The target is a response regulator from Hyphomicrobiales, possibly a single domain of it.

Target sequence: MSSSAASLAGRAILLVEDDYFIVKDLRRQFERDGATVIGPASNVPDALDLVRLSPRIDAAVLDINLQGEMVFPVADALAERGVPFVFATGYDAAVIPPQHGAIRHCSKPVNPSSLAEVLFG

Starting minibinder: SRQALINLAIYFQSRADKWEYDKGYAQMLIDAAGDEDVAEAAEDFVRHFNENYGNLKGPTKKELKKAYKFIDKQVNSFKKKLKAVEKLLQ

Predicted starting complex, target first:
């Protein structure tokens, strides 16, 4: 039984990130790999709206800090829907609340190939 | 409180990291200045920069270097703030 390497192809990925150029670069890279980018959302209220209103989210990438607002309510909403996600942060994972402590995180910059492995591998 | 200082350190680290990314993006555009393959990206960069921070005259190497210097100042400013908070946490 052969198994493909984890892939973003055909996946709908929610991006929650407040930096314009990081978003532009990640969207470009994800789309090159065949993913569709949901959002992106630059703040917690907009991200929560997307989680509520989007009929399909295959995975999400969440920046932990959105201009001083922590992303954890979005993580809670995704977990409730059973959507896998990672935190994209340069800061210590020890600040992640215990209910999300098992969630993997990627160091920045986010690489789509390694992201597929973390999310779907 | 100690938790407030930790949250502030997270914030400063996050902002420094994002500005560091933008510094690298500006450098890529400087290195490729005049290349048709990046012309649209350079124009988009100037538009976004001007909406938020300045008034670059166009996507020339000279003007992109002005943006780079502004961005580098932001990186250094947030790194300095981070270092000050980390000292208070000792």
């Amino acid at each position: 039984m052969s198994s493909s390497a984890a892939s973003l192809a055909g996946r709908a990925i929610l991006l929650v990130e407040d930096d314009y150029f990081i978003v532009k670069d990640l969207r470009r890279q994800f789309e090159r790999d065949g993913a569709t980018v949901i959002g992106p959302a630059s703040n917690v209220p907009d991200a929560l709206d997307l989680v509520r209103l989007s009929p399909r989210i295959d995975a999400a990438v969440l920046d932990i800090n959105l201009q001083g607002e922590m992303v954890f309510p979005v993580a809670d909403a995704l977990a409730e829907r059973g959507v896998p996600f990672v935190f994209a942060t340069g800061y210590d994972a020890a600040v992640i609340p215990p209910q999300h402590g098992a969630i993997r995180h990627c160091s920045k910059p986010v690489n789509p190939s390694s992201l597929a492995e973390v999310l779907f591998g | 409180s100690r938790q407030a200082l930790i949250n502030l350190a997270i914030y400063f680290q996050s902002r420094a990291d994002k500005w560091e990314y933008d510094k690298g993006y500006a450098q890529m555009l400087i290195d490729a200045a005049g290349d048709e393959d990046v012309a649209e990206a350079a124009e988009d960069f100037v538009r976004h920069f001007n909406e938020n921070y300045g008034n670059l005259k166009g996507p020339t190497k000279k003007e992109l270097k002005k943006a780079y210097k502004f961005i580098d100042k932001q990186v250094n400013s947030f790194k300095k703030k981070l270092k000050a908070v980390e000292k208070l946490l000792q």

All structures and binding outcomes here are computed predictions, and none has been measured in an experiment.

The first design is K18R+Y21F+Y25F, all in binder helix 1. K18 forms salt bridges with target E17, D18 and D63, Y21 packs against target F21 and I22 and hydrogen bonds to D25, and Y25 rests on target F21. The result is a large predicted loss, with no reliable pose. Arginine may fit the acidic cluster less well than lysine, or the tyrosine hydroxyls may be missed, but the three effects cannot be separated.

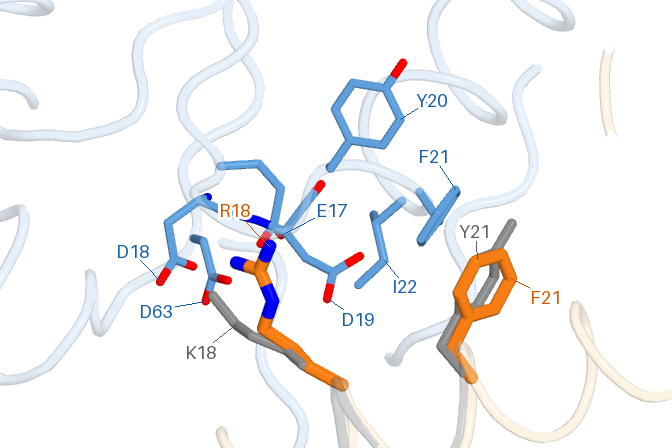
K18R and Y21F overlaid on the starting pose near target E17, D18, F21 and D63, with old side chains gray, new ones orange and target residues blue. Here and below, any dashes link polar atoms that lie close in one sampled model; the description keeps to bonds found in a majority of the models.

A9I+Y11W+D22H alters an alanine touching target Y91, a tyrosine lying on target Q67 and G68, and an aspartate close to the like charge of target D19. It ranks worse than the start and cannot be placed with confidence. The added bulk at 9 or 11 may crowd the target's loops.

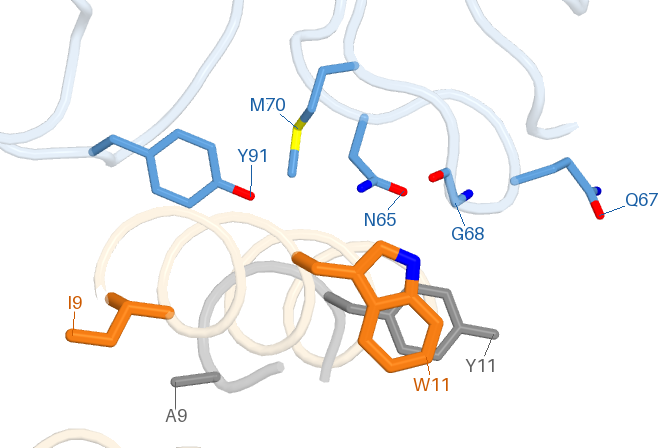
Y11W and A9I near target N65, Q67, G68 and Y91.

Y25R, on its own, replaces the ring that rests on target F21. This design is predicted to bind far more weakly, and no convincing complex emerges. The aromatic packing is probably something the binder cannot spare in this setting.

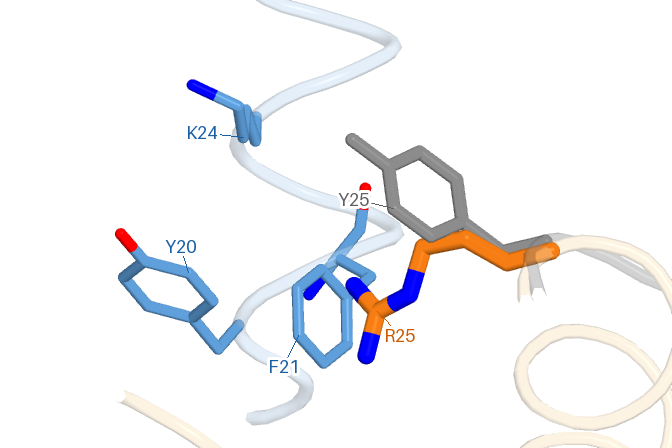
Y25R overlaid on the starting pose near target Y20, F21 and K24.

D22F removes the binder carboxylate beside target D19. The mutation is predicted to be tolerated, ranking about level with the start, and is not kept. The new ring packs against target F21, and binder K18 picks up packing on target D18. There seems to be room for a hydrophobic side chain here, though filling it is not enough for a gain.

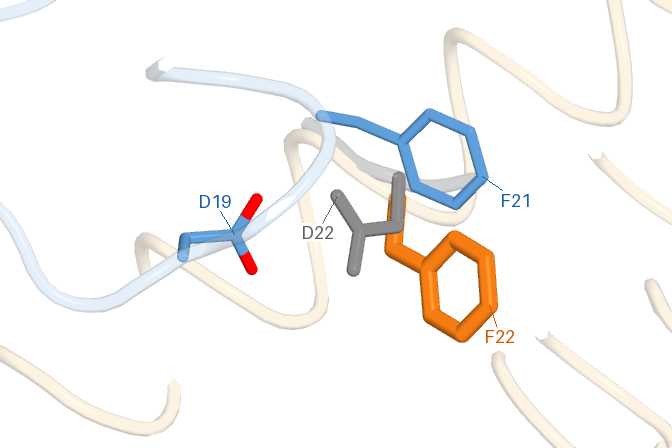
D22F beside target D19 and F21.

Y11P puts proline in place of the tyrosine covering target Q67 and G68. It brings a predicted loss and an uncertain pose. Proline gives up the ring and lacks the backbone NH that a helix needs, so both packing and helix shape may suffer.

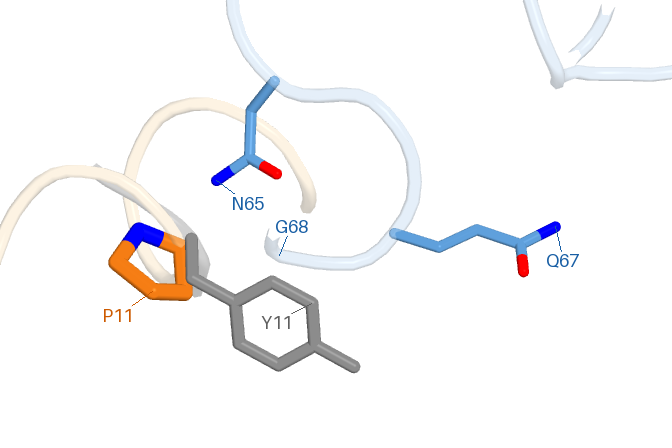
Y11P near target N65, Q67 and G68.

I6E swaps an isoleucine that packs on target V95 for a charged residue. The design is predicted to bind better and becomes the current lead. E6 makes no persistent contact with the target, so the contacts do not explain the gain. Perhaps this edge position is exposed enough to prefer a polar side chain.

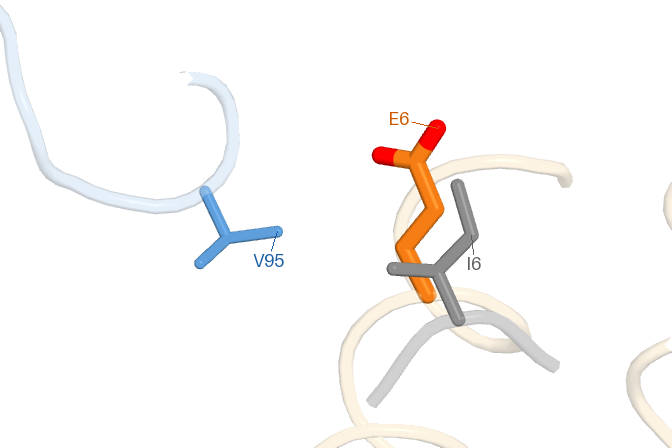
I6E beside target V95.

Y11R+Y21M, built on that lead, changes two binder tyrosines. Y11 now lies against target N65 and G68, while Y21 touches target F21 and I22 and hydrogen bonds to D25. The pair ranks far worse, without a dependable pose. Two flexible chains are probably poor substitutes for flat rings, and methionine cannot reproduce the hydroxyl's hydrogen bond.

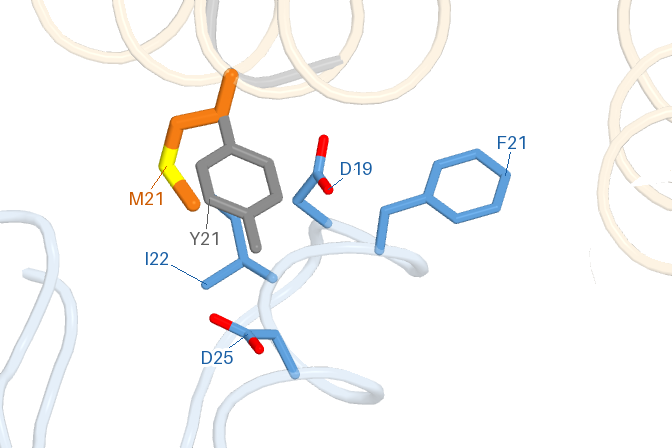
Y21M overlaid on the lead's pose near target F21, I22 and D25.

Y25R is tried again, now with E6 present, once more removing the tyrosine on target F21. The predicted loss is large, and the binder has no settled placement. The change at position 6 apparently does not make up for this one.

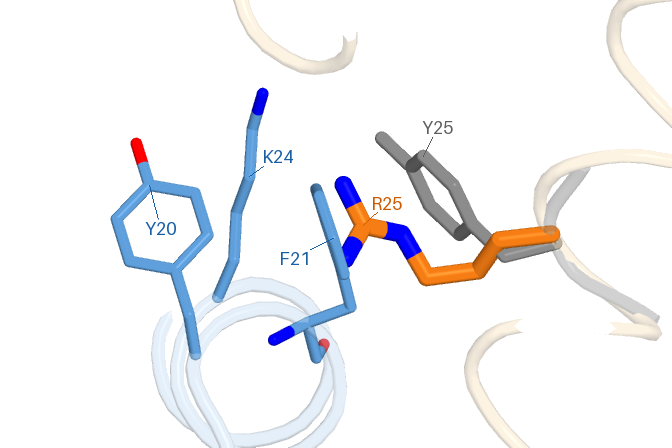
Y25R overlaid on the lead's pose near target Y20, F21 and K24.

Y11R+D44S pairs the arginine at target N65 and G68 with a mutation in binder helix 2, where D44 hydrogen bonds to target Y20 and forms a salt bridge with K24. The combination is predicted to be very damaging and yields no trustworthy pose. Serine is short and uncharged, so the salt bridge would go, but Y11R is common to two large losses and may contribute as well.

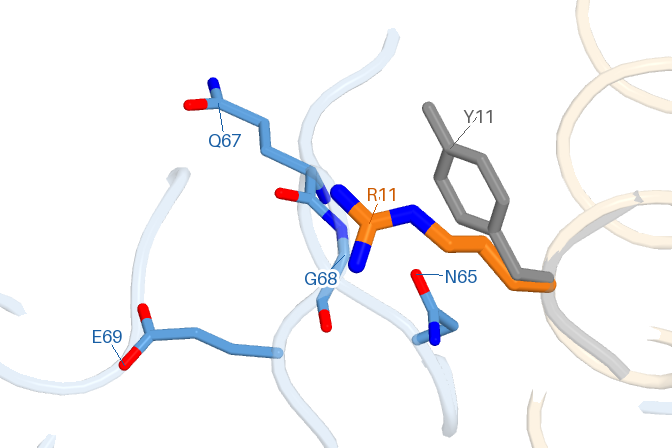
Y11R overlaid on the lead's pose near target N65, Q67, G68 and E69.

I10M+A41W+H48W changes three binder positions. I10 sits among target M70, Y91 and V95, A41 only grazes target K24, and H48 packs on target Y20 and F21. The design is predicted to bind worse than the current lead. Yet M10 adds target I64 to its neighbours, W41 lies along target K24 and R28, and W48 keeps the histidine's partners. The contacts do not account for the loss, and touching more of the target is no guarantee of a better fit.

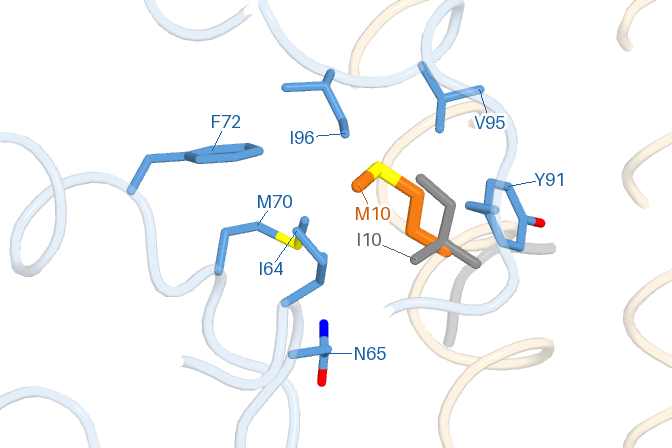
I10M among target I64, M70, Y91 and V95.

N7S+Q13L shortens the asparagine on target M70 and makes the glutamine on target Y91 nonpolar. It ranks far worse, and the model finds no clear binding mode. Serine may be too short to reach M70, or position 13 may need its amide.

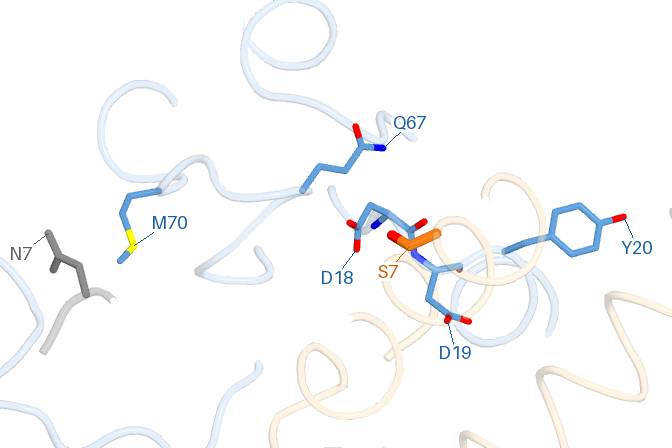
N7S overlaid on the lead's pose near target Q67 and M70.

K18Y replaces only the lysine that pairs with target E17, D18 and D63 and hydrogen bonds to the backbone of target N65. A large predicted loss follows, with the pose unresolved. A bulky neutral ring cannot balance those clustered carboxylates, which suggests that the lysine is an anchor, even with target K108 nearby.

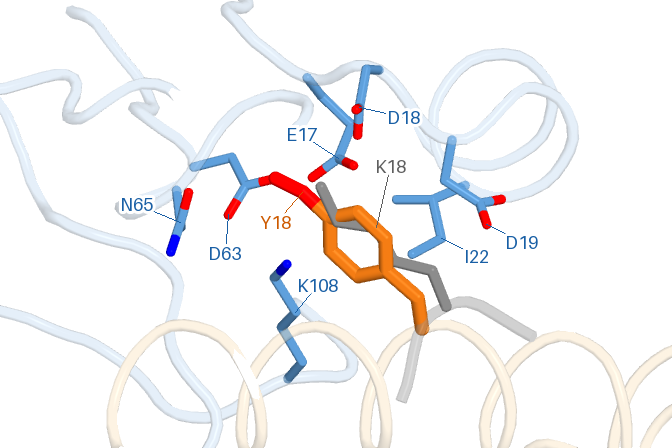
K18Y among target E17, D18, D19, D63, N65 and K108.

Y11H+K18E shrinks the ring on target N65 and G68 and reverses the charge facing the acidic cluster. The design is predicted to bind more weakly. It also docks differently: binder E18 forms salt bridges with target K24 and R27, close to the like charge of E31, while H11 just brushes target T36. Repulsion from the acidic cluster probably drives the move.

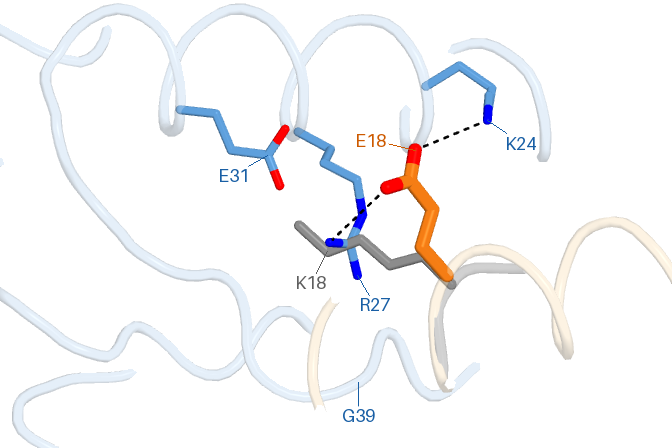
K18E near target K24, R27 and E31, with the previous binder overlaid on this design's pose.

N7Q+R15K+Y25E alters the binder's contact with target M70, its salt bridge to target D18 and its ring on target F21. This ranks worse than the current lead. Q7 still touches M70, but K15 holds no lasting contact, and E25, though still on F21, sits near the negative charge of target D25. The lost salt bridge and the new repulsion are both plausible causes.

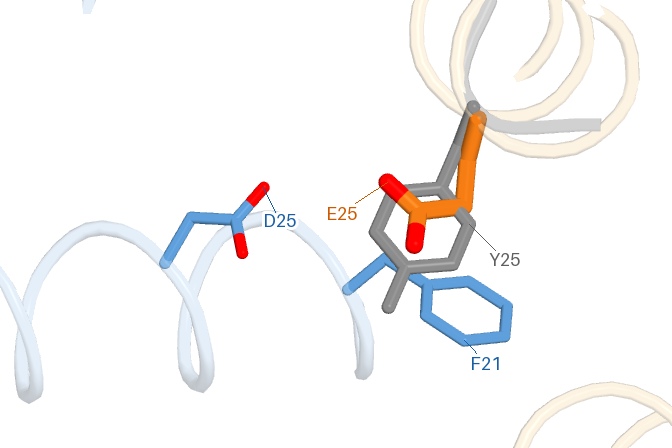
Y25E beside target F21 and D25, with the previous binder overlaid on this design's pose.

D44A+F45H+H48F rewrites the face of binder helix 2, where D44 engages target Y20 and K24, F45 touches target F21, and H48 touches both rings. Binding is predicted to be much weaker, and no pose is well supported. Alanine can make neither of the aspartate's polar bonds, and exchanging the two ring types may spoil the packing too.

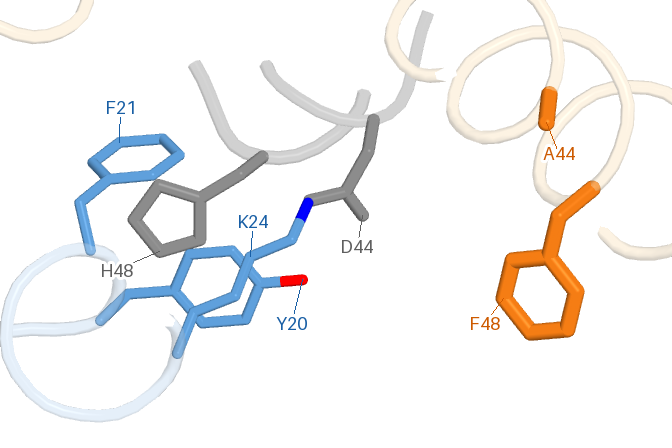
H48F and D44A overlaid on the lead's pose near target Y20, F21 and K24.

I10E+Q13N puts a carboxylate where isoleucine meets target M70, Y91 and V95, and shortens the amide on target Y91. The outcome is a predicted gain, and this becomes the current lead, carrying E6 with it. E10 hydrogen bonds to target N65 while still packing on Y91 and V95, and N13 stays on Y91. That tyrosine also gains packing from binder A9 and L82 and a hydrogen bond from binder E86, bringing helix 3 into the interface. Better enclosure of Y91 may be the reason, though neither mutation can be credited alone.

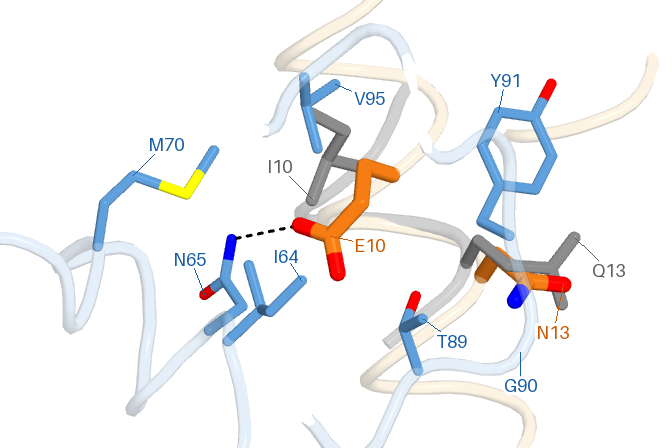
I10E and Q13N near target I64, N65, M70, Y91 and V95.

E6I+D22N+L64F restores isoleucine where E6 skims target A94 and V95, neutralises the aspartate near target D19, and enlarges a helix 3 leucine with no regular target contact. It is predicted to bind far worse, with no credible pose. Undoing I6E may cost something, and F64 could disturb the binder's own fold, but there are no contacts to decide the matter.

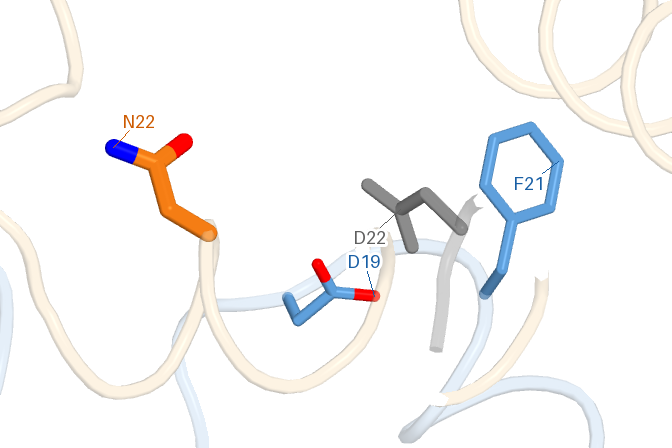
D22N overlaid on the lead's pose near target D19 and F21.

K18M+Y21K+Y25S replaces the lysine in the target's acidic cluster and both helix 1 tyrosines on target F21. The design ranks far below the current lead and has no well-defined pose. Methionine keeps roughly the lysine's shape without its charge, and both rings are gone, so two neighbouring attachment points are probably weakened together.

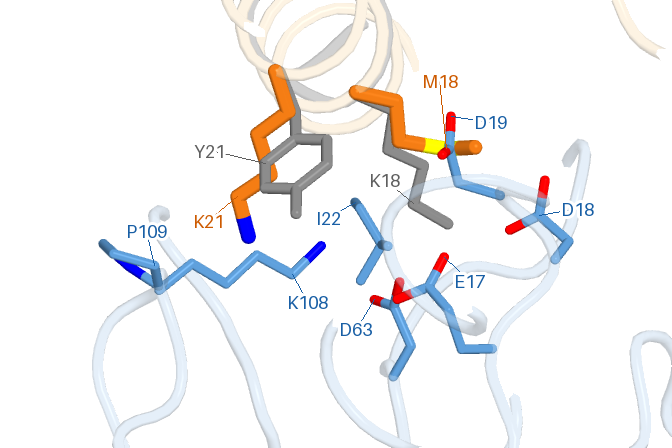
K18M and Y21K overlaid on the lead's pose near target E17, D18, F21 and D63.

N7Y+D22M+Y25R changes the asparagine on target M70, the aspartate near target D19 and the tyrosine on target F21. It is predicted to bind more tightly and takes over as the current lead. Y7 spans target M70 and V95, M22 packs on target F21, and R25 lies on F21 while forming a salt bridge with target D25. Binder E10 gives up its packing on target Y91. Since Y25R alone was twice a large predicted loss, context seems to matter. M22 may supply the cover that Y25 gave F21, and it removes a negative charge near D19, but Y7 or the inherited E10 and N13 could equally make the arginine acceptable.

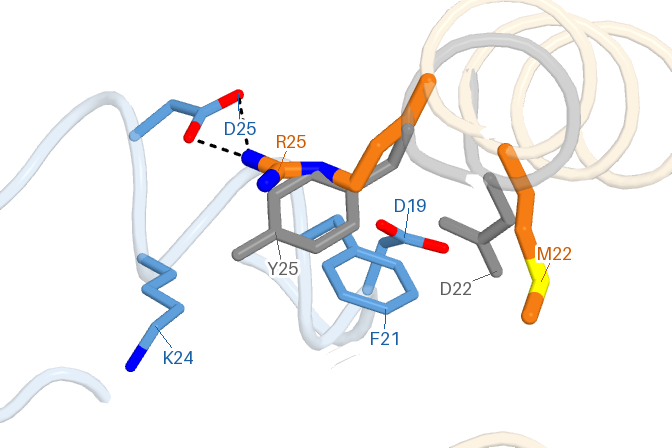
Y25R and D22M near target D19, F21, K24 and D25.

This last design, I6E+N7Y+I10E+Q13N+D22M+Y25R relative to the start, is the best overall. It ranks far better than the starting binder, and its interface is predicted with confidence.

Final sequence: SRQALEYLAEYFNSRADKWEYMKGRAQMLIDAAGDEDVAEAAEDFVRHFNENYGNLKGPTKKELKKAYKFIDKQVNSFKKKLKAVEKLLQ

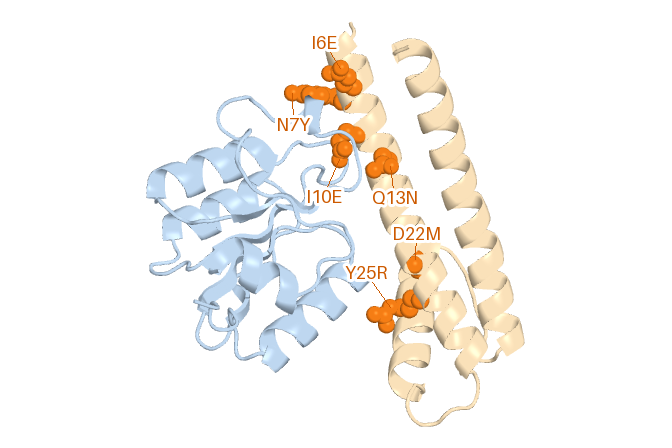
The whole final complex, with the target pale blue, the binder pale orange and side chains that differ from the start as orange spheres.

The predictions favor a binder that puts lysine at position 18 into the target's E17, D18 and D63 cluster, with R15 also pairing with D18. They favor surrounding target Y20 and F21 with binder Y21, F45 and H48, while Y21 hydrogen bonds to target D25 and D44 engages target Y20 and K24, although these positions were changed only in combinations. Position 25 does well as tyrosine, or as arginine in the final setting that includes M22.

Toward the other end of helix 1, the preferred set is a tyrosine at 11 on the target's N65 to G68 loop, a tyrosine at 7 over target M70 and V95, and glutamates at 6 and 10. Binder A9, N13, L82 and E86 gather around target Y91. The predictions argue against a neutral or negative residue at 18, proline at 11, arginine at 25 without supporting changes, and adding bulk merely to touch more of the target.